Side-chain replacements in a minibinder against a helix-hairpin-helix protein

The target was a helix-hairpin-helix protein from Bacillaceae.

Target sequence: MAKKPNPVLEKARQEAYNKGFKKGVEMGQDNACLIFASKFEGLQEVPGIGPKLMEKIVNHFGREYFEVVEVEKT

Starting binder sequence: EEITFTVNLTGVDFSDASRAVEEIVEAAREELERRGLASARLIRRVRMIAGLLIAWLKSQGKTAKKVRFRMPQ

Predicted starting complex, target first:
């Protein structure tokens, strides 16, 4: 009969793997956020994208992430 | 759960998008630090959303004094 894996060692190995995976995911998400910020900033310079199309794009990507609470009239 | 906070952007010049993004990020970082919630991860997400916010404001011909962010954790 094959020797059973040590349960304490096996759990520790799984936890280390999960921590590394989560860290890698977080770093990738952070890099993606930086790239998308640059793309959104430049979007208004794209020919053919006017106020109406921009509103649709913003609504699609995340109007939920921000709300303008107070608008300056000028 | 999500984190909700409001930043004051009075006086921010949205015509310079790169500068406006950084001013928004700084305002958000100050507010989050005051609440003990600031993290590099959260600040990077605010930067991405700031880009979207500025694009929207410029497309509408508007400026903002106060903006509320809603961030999933």
């Amino acid at each position: 009969m094959a020797k059973k894996p040590n349960p304490v060692l096996e759990k520790a190995r799984q936890e280390a793997y999960n921590k590394g995976f989560k860290k890698g995911v977080e770093m990738g998400q952070d890099n993606a956020c930086l790239i998308f910020a640059s793309k959104f900033e430049g979007l208004q310079e794209v020919p053919g994208i006017g106020p109406k199309l921009m509103e649709k794009i913003v609504n699609h990507f995340g109007r939920e992430y921000f709300e303008v609470v107070e608008v300056e009239k000028t | 759960e999500e984190i909700t906070f409001t930043v004051n952007l009075t006086g921010v010049d949205f015509s310079d998008a790169s500068r406006a993004v950084e001013e928004i990020v700084e305002a958000a970082r100050e507010e989050l630090e005051r609440r003990g919630l600031a993290s590099a991860r959260l600040i990077r997400r605010v930067r991405m959303i700031a880009g979207l916010l500025i694009a929207w404001l410029k497309s509408q011909g508007k400026t903002a004094k106060k903006v509320r962010f809603r961030m999933p954790q």

All structures and binding outcomes described here were computed, and none was confirmed by experiment.

The first step made R70K in the second strand of the starting binder, which served as the initial reference. Arg70 shared a backbone hydrogen bond with target Tyr65. The modeled complex suggested essentially unchanged binding, and the reference stayed. Lys70 kept the bond, as expected for a contact made through the main chain.

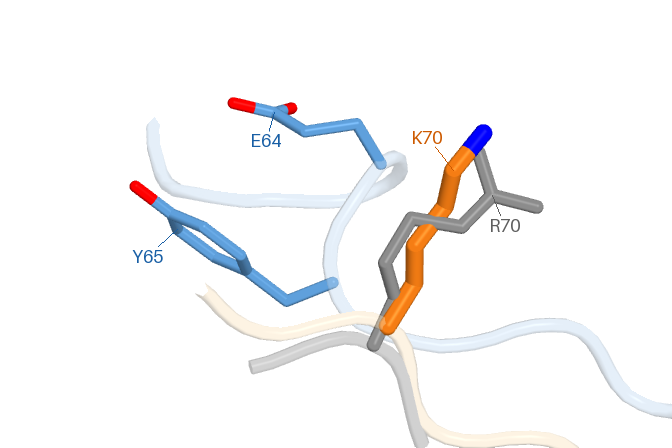
R70K beside target Glu64 and Tyr65, with the old side chain gray, the new one orange and target residues blue. In every panel, a dashed line is a polar contact in that particular model; some don't hold up in repeat predictions, and the text doesn't count them.

The next step was W56E/T63V. Trp56, in the binder's second helix, hydrogen-bonded to target Glu55 and lay against Val58, Arg63, Phe66 and Val68, while Thr63, in the second strand, paired with the backbone of target Glu72. Predicted affinity turned out higher, and this design became the reference. Glu56 still touched target Val58 and formed a salt bridge with Arg63, and binder Val63 kept the backbone pairing. The charge pair may have outweighed the lost aromatic packing, although neither replacement was tested alone.

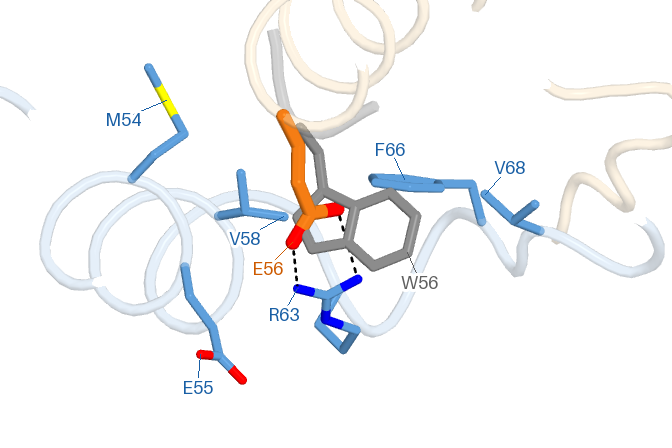
W56E among target Glu55, Val58, Arg63 and Phe66.

E56K then reversed the charge of the glutamate that met target Val58 and Arg63. Checked in silico, it looked like a large downgrade and was discarded. The binder could not be placed reliably, plausibly because lysine exchanged attraction to target Arg63 for repulsion.

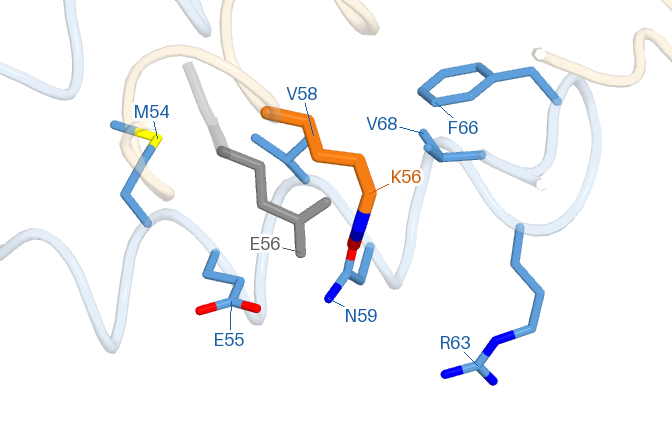
E56K near target Glu55, Val58 and Arg63.

G51A added a methyl group in the second helix, where glycine only grazed target Ala37, Phe40 and Glu41. The model suggested tighter binding than in the reference, and the replacement was kept. Ala51 rested against target Ala37 and Glu41. It probably filled a small gap, and alanine also favors a helix more than glycine does.

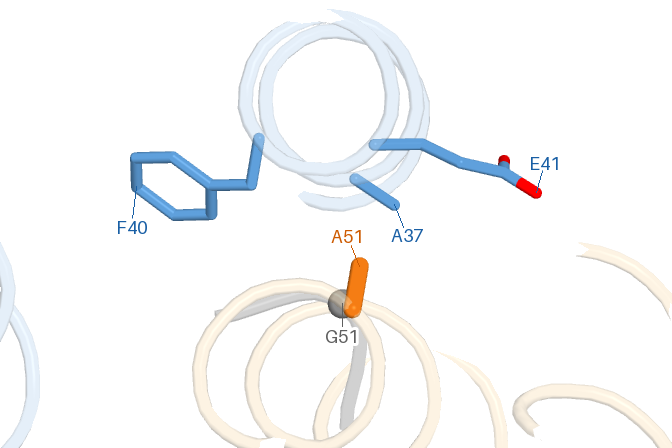
G51A facing target Ala37, Phe40 and Glu41.

One helical turn earlier, R47W replaced an arginine lying against target Ala37. Computed affinity turned out far lower, so Arg47 remained. No dependable arrangement of the complex emerged. The rigid indole may have fitted poorly where a flexible, charged chain had lain.

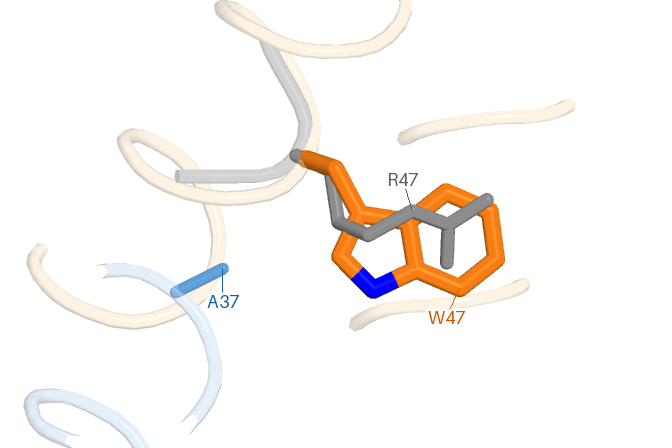
R47W, superimposed on the earlier pose, beside target Ala37.

A51P/R70K changed the alanine touching target Ala37 and Glu41, along with the arginine that bonded to target Tyr65 and by now formed a salt bridge with Glu67. In silico, the pair appeared much worse and was dropped. Pro51 retained only target Ala37, Lys70 only its backbone bond, and binder Glu56 lost its bridge to target Arg63. Since R70K had earlier been neutral, distortion of the helix by proline was the likelier cause.

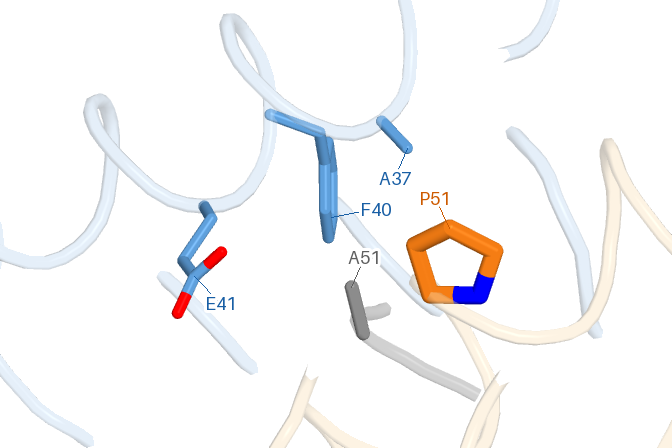
A51P opposite target Ala37, Phe40 and Glu41.

M48L altered a methionine of the second helix that contacted target Cys33, Phe36 and Phe40. The modeled complex pointed to tighter binding, making this the new reference. Leu48 held those contacts and also reached target Ala37. At target Glu41, binder Val21 gained contact while Ser18 lost a backbone hydrogen bond. A branched, less flexible side chain seemed to suit the nonpolar patch.

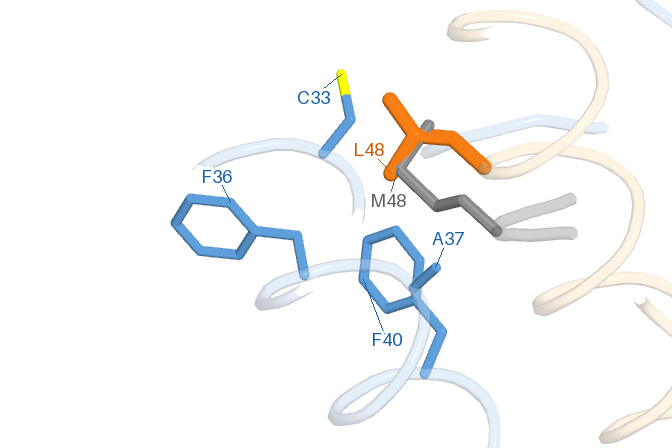
M48L against target Cys33, Phe36, Ala37 and Phe40.

R47K/E56H followed. Arg47 lay across target Leu34 and Ala37, and Glu56 touched target Met54 and Val58 while pairing with Arg63. Predicted affinity came out far lower, and neither replacement was retained. Lys47 only brushed its neighbors, and His56 hydrogen-bonded to target Glu55 and touched Arg63 and Phe66 without a salt bridge. Binder Leu48 and Leu52 also lost hydrophobic contacts, suggesting that one or both changes had unsettled the helix.

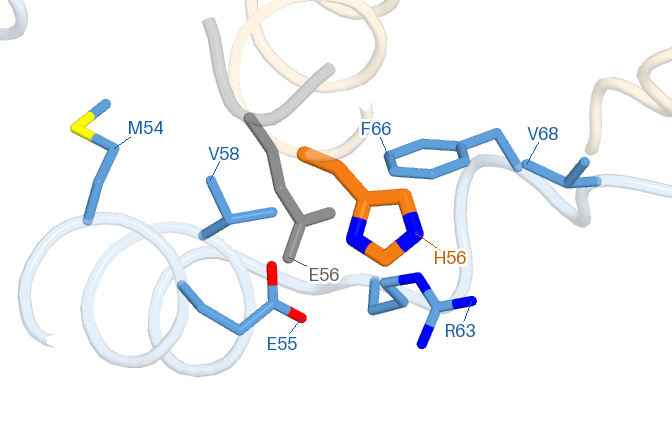
E56H near target Glu55, Arg63 and Phe66.

K58R exchanged a lysine late in the second helix that leaned on target Gln44. Assessed computationally, it looked neutral, and the reference stood. Arg58 kept that contact and added a salt bridge to target Glu45, while binder Val67 lost contact with target Val68. An additional charge pair therefore did not guarantee a predicted gain.

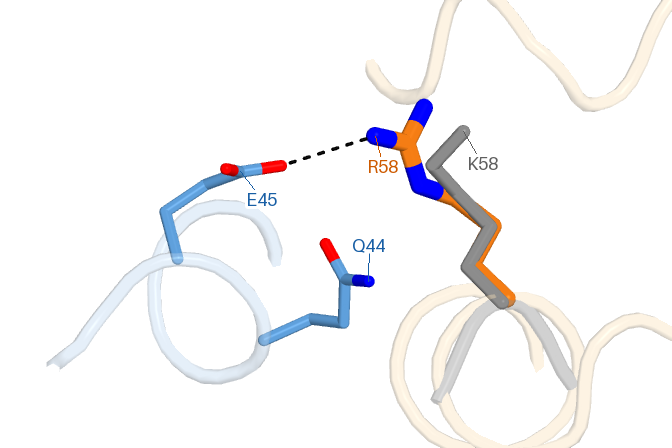
K58R beside target Gln44 and Glu45.

L48Q/E56D put a polar group in place of the leucine covering target Cys33, Phe36, Ala37 and Phe40, and shortened the acid paired with target Arg63. The model suggested much looser binding, and the pair was rejected. No reliable binding mode was found. Glutamine may have suited the nonpolar patch poorly, or aspartate may have lacked reach, but the effects could not be separated.

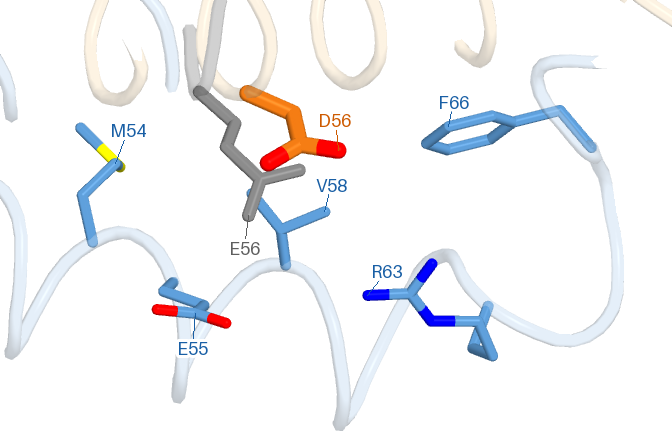
E56D near target Met54, Val58 and Arg63.

R47M/L48D replaced both the arginine over target Leu34 and Ala37 and the leucine on the patch around target Phe36 and Phe40. Computed affinity proved far lower, leaving the reference in place. The binder's position was left uncertain. The cost of burying a carboxylate offered a likely explanation, although Met47 may have contributed.

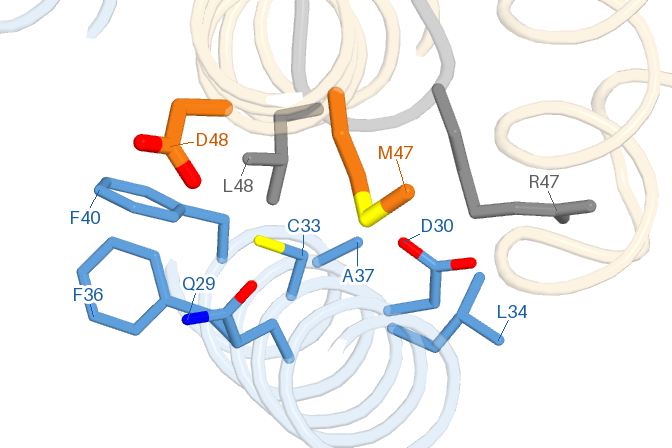
R47M/L48D facing target Cys33, Leu34, Phe36, Ala37 and Phe40.

In the step L52F/K66R, the original helical leucine sat among target Phe40, Val58 and Phe61, and the strand lysine made backbone bonds with target Val69 and Glu70. In silico, this looked like a severe downgrade and was set aside. The prediction yielded no trustworthy contacts. Phenylalanine may have been too bulky for the pocket, though it was not tested alone.

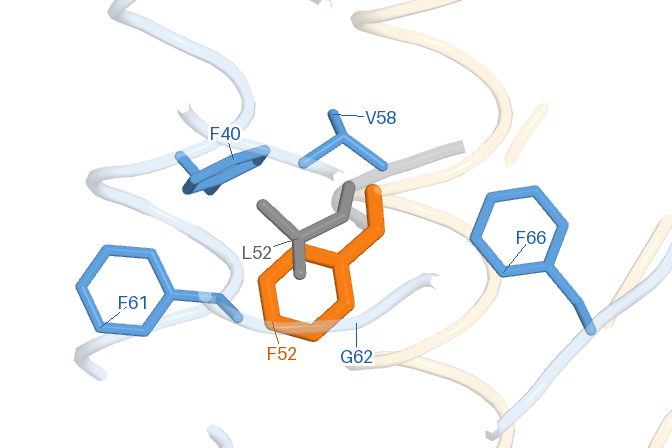
L52F among target Phe40, Val58, Phe61 and Phe66.

M71S/P72F changed two residues at the end of the second strand, both resting on target Tyr65. The modeled complex indicated much weaker binding, so both originals stayed. Ser71 and Phe72 scarcely reached the tyrosine, and a new contact from binder Arg70 apparently failed to make up for the lost packing.

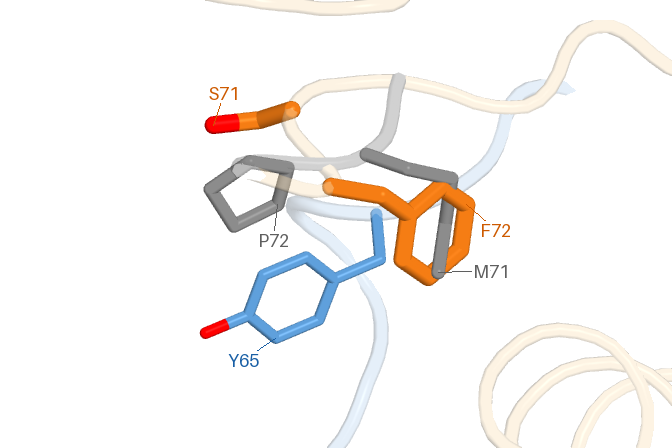
M71S/P72F beside target Tyr65, with the old binder superimposed on the new pose.

K65L replaced a strand lysine that bonded to the backbone of target Glu70 and lay against Glu70 and Glu72. Predicted affinity turned out far lower, and Lys65 was retained. The complex could not be modeled with confidence. Two neighboring glutamates presumably favored a positive side chain over a hydrophobic one.

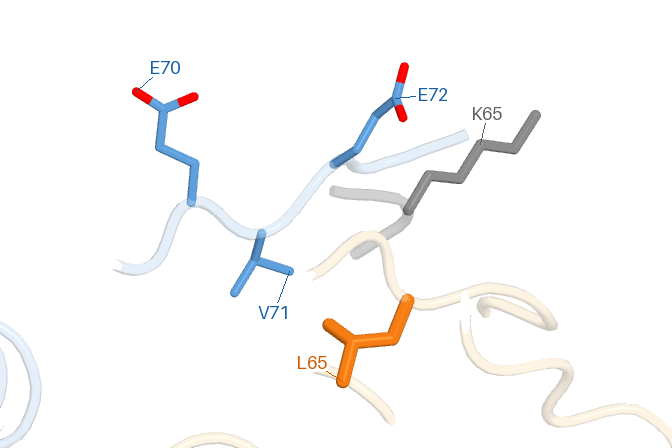
K65L alongside target Glu70, Val71 and Glu72.

F69S removed an aromatic ring from the second strand that made only glancing contact with target Tyr65 and Phe66. Checked computationally, it appeared much worse and was abandoned. No credible placement resulted, which such slight contacts did not explain. Phe69 may instead have supported the binder's own fold.

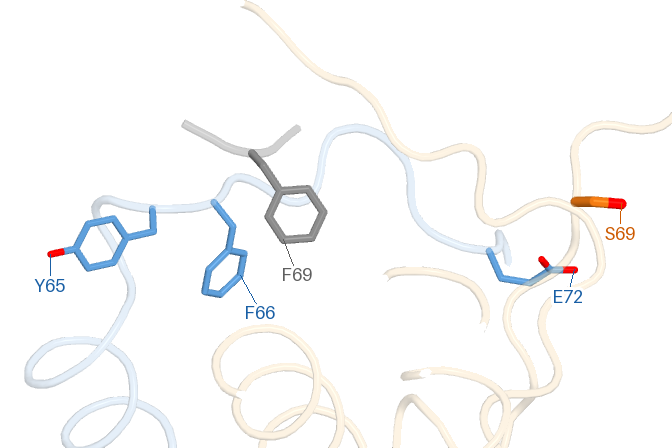
F69S, overlaid on the earlier pose, with target Tyr65 and Phe66.

S18H/V21T lay in the binder's first helix, where Ser18 skimmed target Glu41 and Val21 pressed against it. The model suggested that the pair tightened binding, and it became the reference. His18 and Thr21 each touched and hydrogen-bonded to target Glu41. Farther away, binder Gly61 and Val63 engaged target Thr74, and binder Lys65 formed a salt bridge with target Glu72, although some contacts with target Val68 and Glu70 disappeared. Supplying donors to the carboxylate probably helped, but neither replacement could be credited alone.

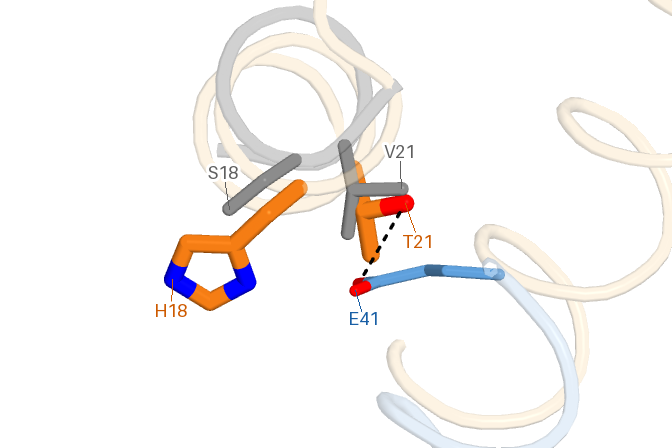
S18H/V21T around target Glu41.

E1G/K66R changed the binder's N-terminal residue, which had no persistent target contact, and the lysine bonded to the backbone of target Val69. Computed affinity was about unchanged, and the pair was not adopted. Gly1 likewise made no lasting contact, while Arg66 kept the bond and touched target Glu70. This tolerance pointed to L52F as the likelier cause of the earlier L52F/K66R result.

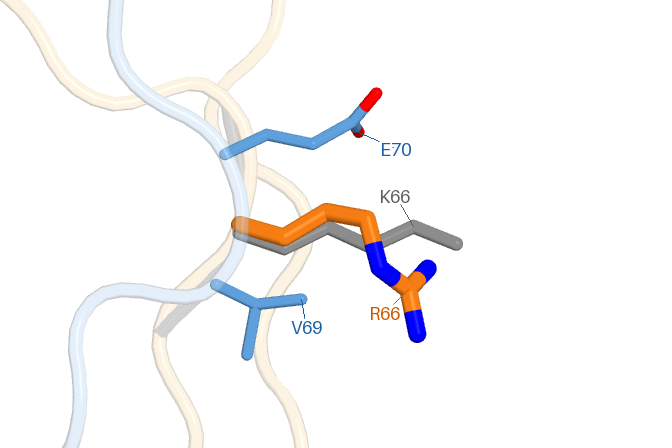
K66R beside target Val69 and Glu70.

A55L/K58R altered the helical alanine touching target Met54 and the lysine touching target Gln44. In silico, the combination looked like a large downgrade and was discarded. Leu55 reached target Phe40, Gln44, Met54 and Val58, and Arg58 hydrogen-bonded to target Gln44. However, binder Leu52 lost target Val58, and binder Glu56 lost target Met54. With K58R previously neutral, the larger residue at position 55 had probably displaced its neighbors.

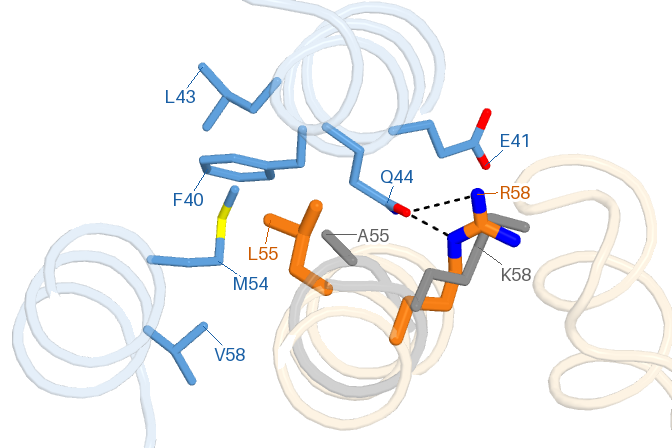
A55L/K58R among target Phe40, Gln44, Met54 and Val58.

R44S/G61M removed a second-helix arginine that formed salt bridges with target Glu26 and Asp30, hydrogen-bonded to Gln29 and touched Cys33. It also replaced a loop glycine whose backbone bonded to target Thr74. The modeled complex suggested much looser binding, and the reference was kept. The binder had no well-defined placement, which could have reflected lost charge pairing, a strained loop or both.

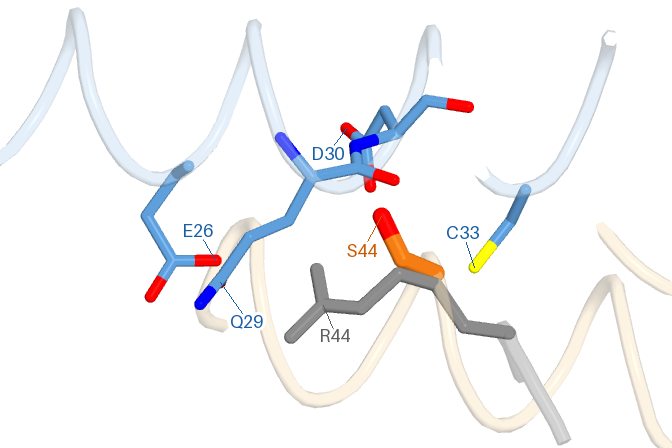
R44S, overlaid on the earlier pose, with target Glu26, Gln29, Asp30 and Cys33.

The best design overall carried S18H/V21T/M48L/G51A/W56E/T63V. Its interface was modeled with confidence, and it was predicted to bind far better than the starting design.

Final binder sequence: EEITFTVNLTGVDFSDAHRATEEIVEAAREELERRGLASARLIRRVRLIAALLIAELKSQGKVAKKVRFRMPQ

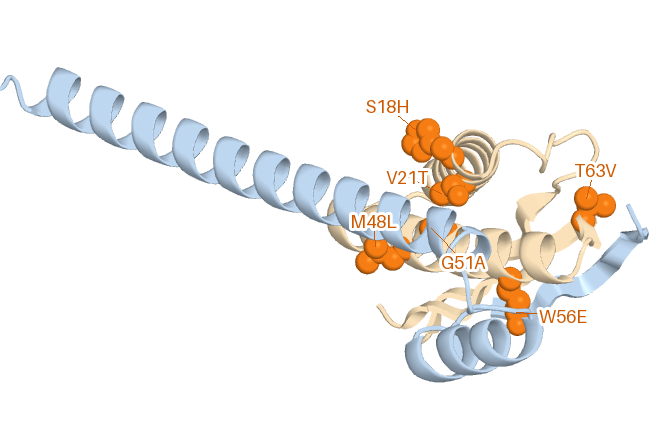
The whole final complex, with the target pale blue, the binder pale orange and the side chains that differ from the start as orange spheres.

Taken together, the predictions favored a helix bearing closely fitted, modestly sized nonpolar side chains. Binder Leu48 covered target Cys33, Phe36, Ala37 and Phe40, and binder Leu52 met target Phe40, Val58 and Phe61, with alanine preferred at binder positions 51 and 55. Around this core they favored complementary polar groups: Arg44 toward target Glu26 and Asp30, Glu56 toward target Arg63, and hydrogen-bond donors at positions 18 and 21 toward target Glu41. Binder Arg47 lay over target Leu34 and Ala37, and every variant that replaced it fared much worse.

The favored designs also paired their second strand with the target backbone from Tyr65 to Glu72. Binder positions 66 and 70 accepted either lysine or arginine, whereas the predictions supported keeping Lys65, Phe69 and the Met71 and Pro72 pair. They argued against a positive charge at position 56 and, on the less direct evidence of combined replacements, against polar or charged residues at 48, proline at 51 and added bulk at 52 or 55.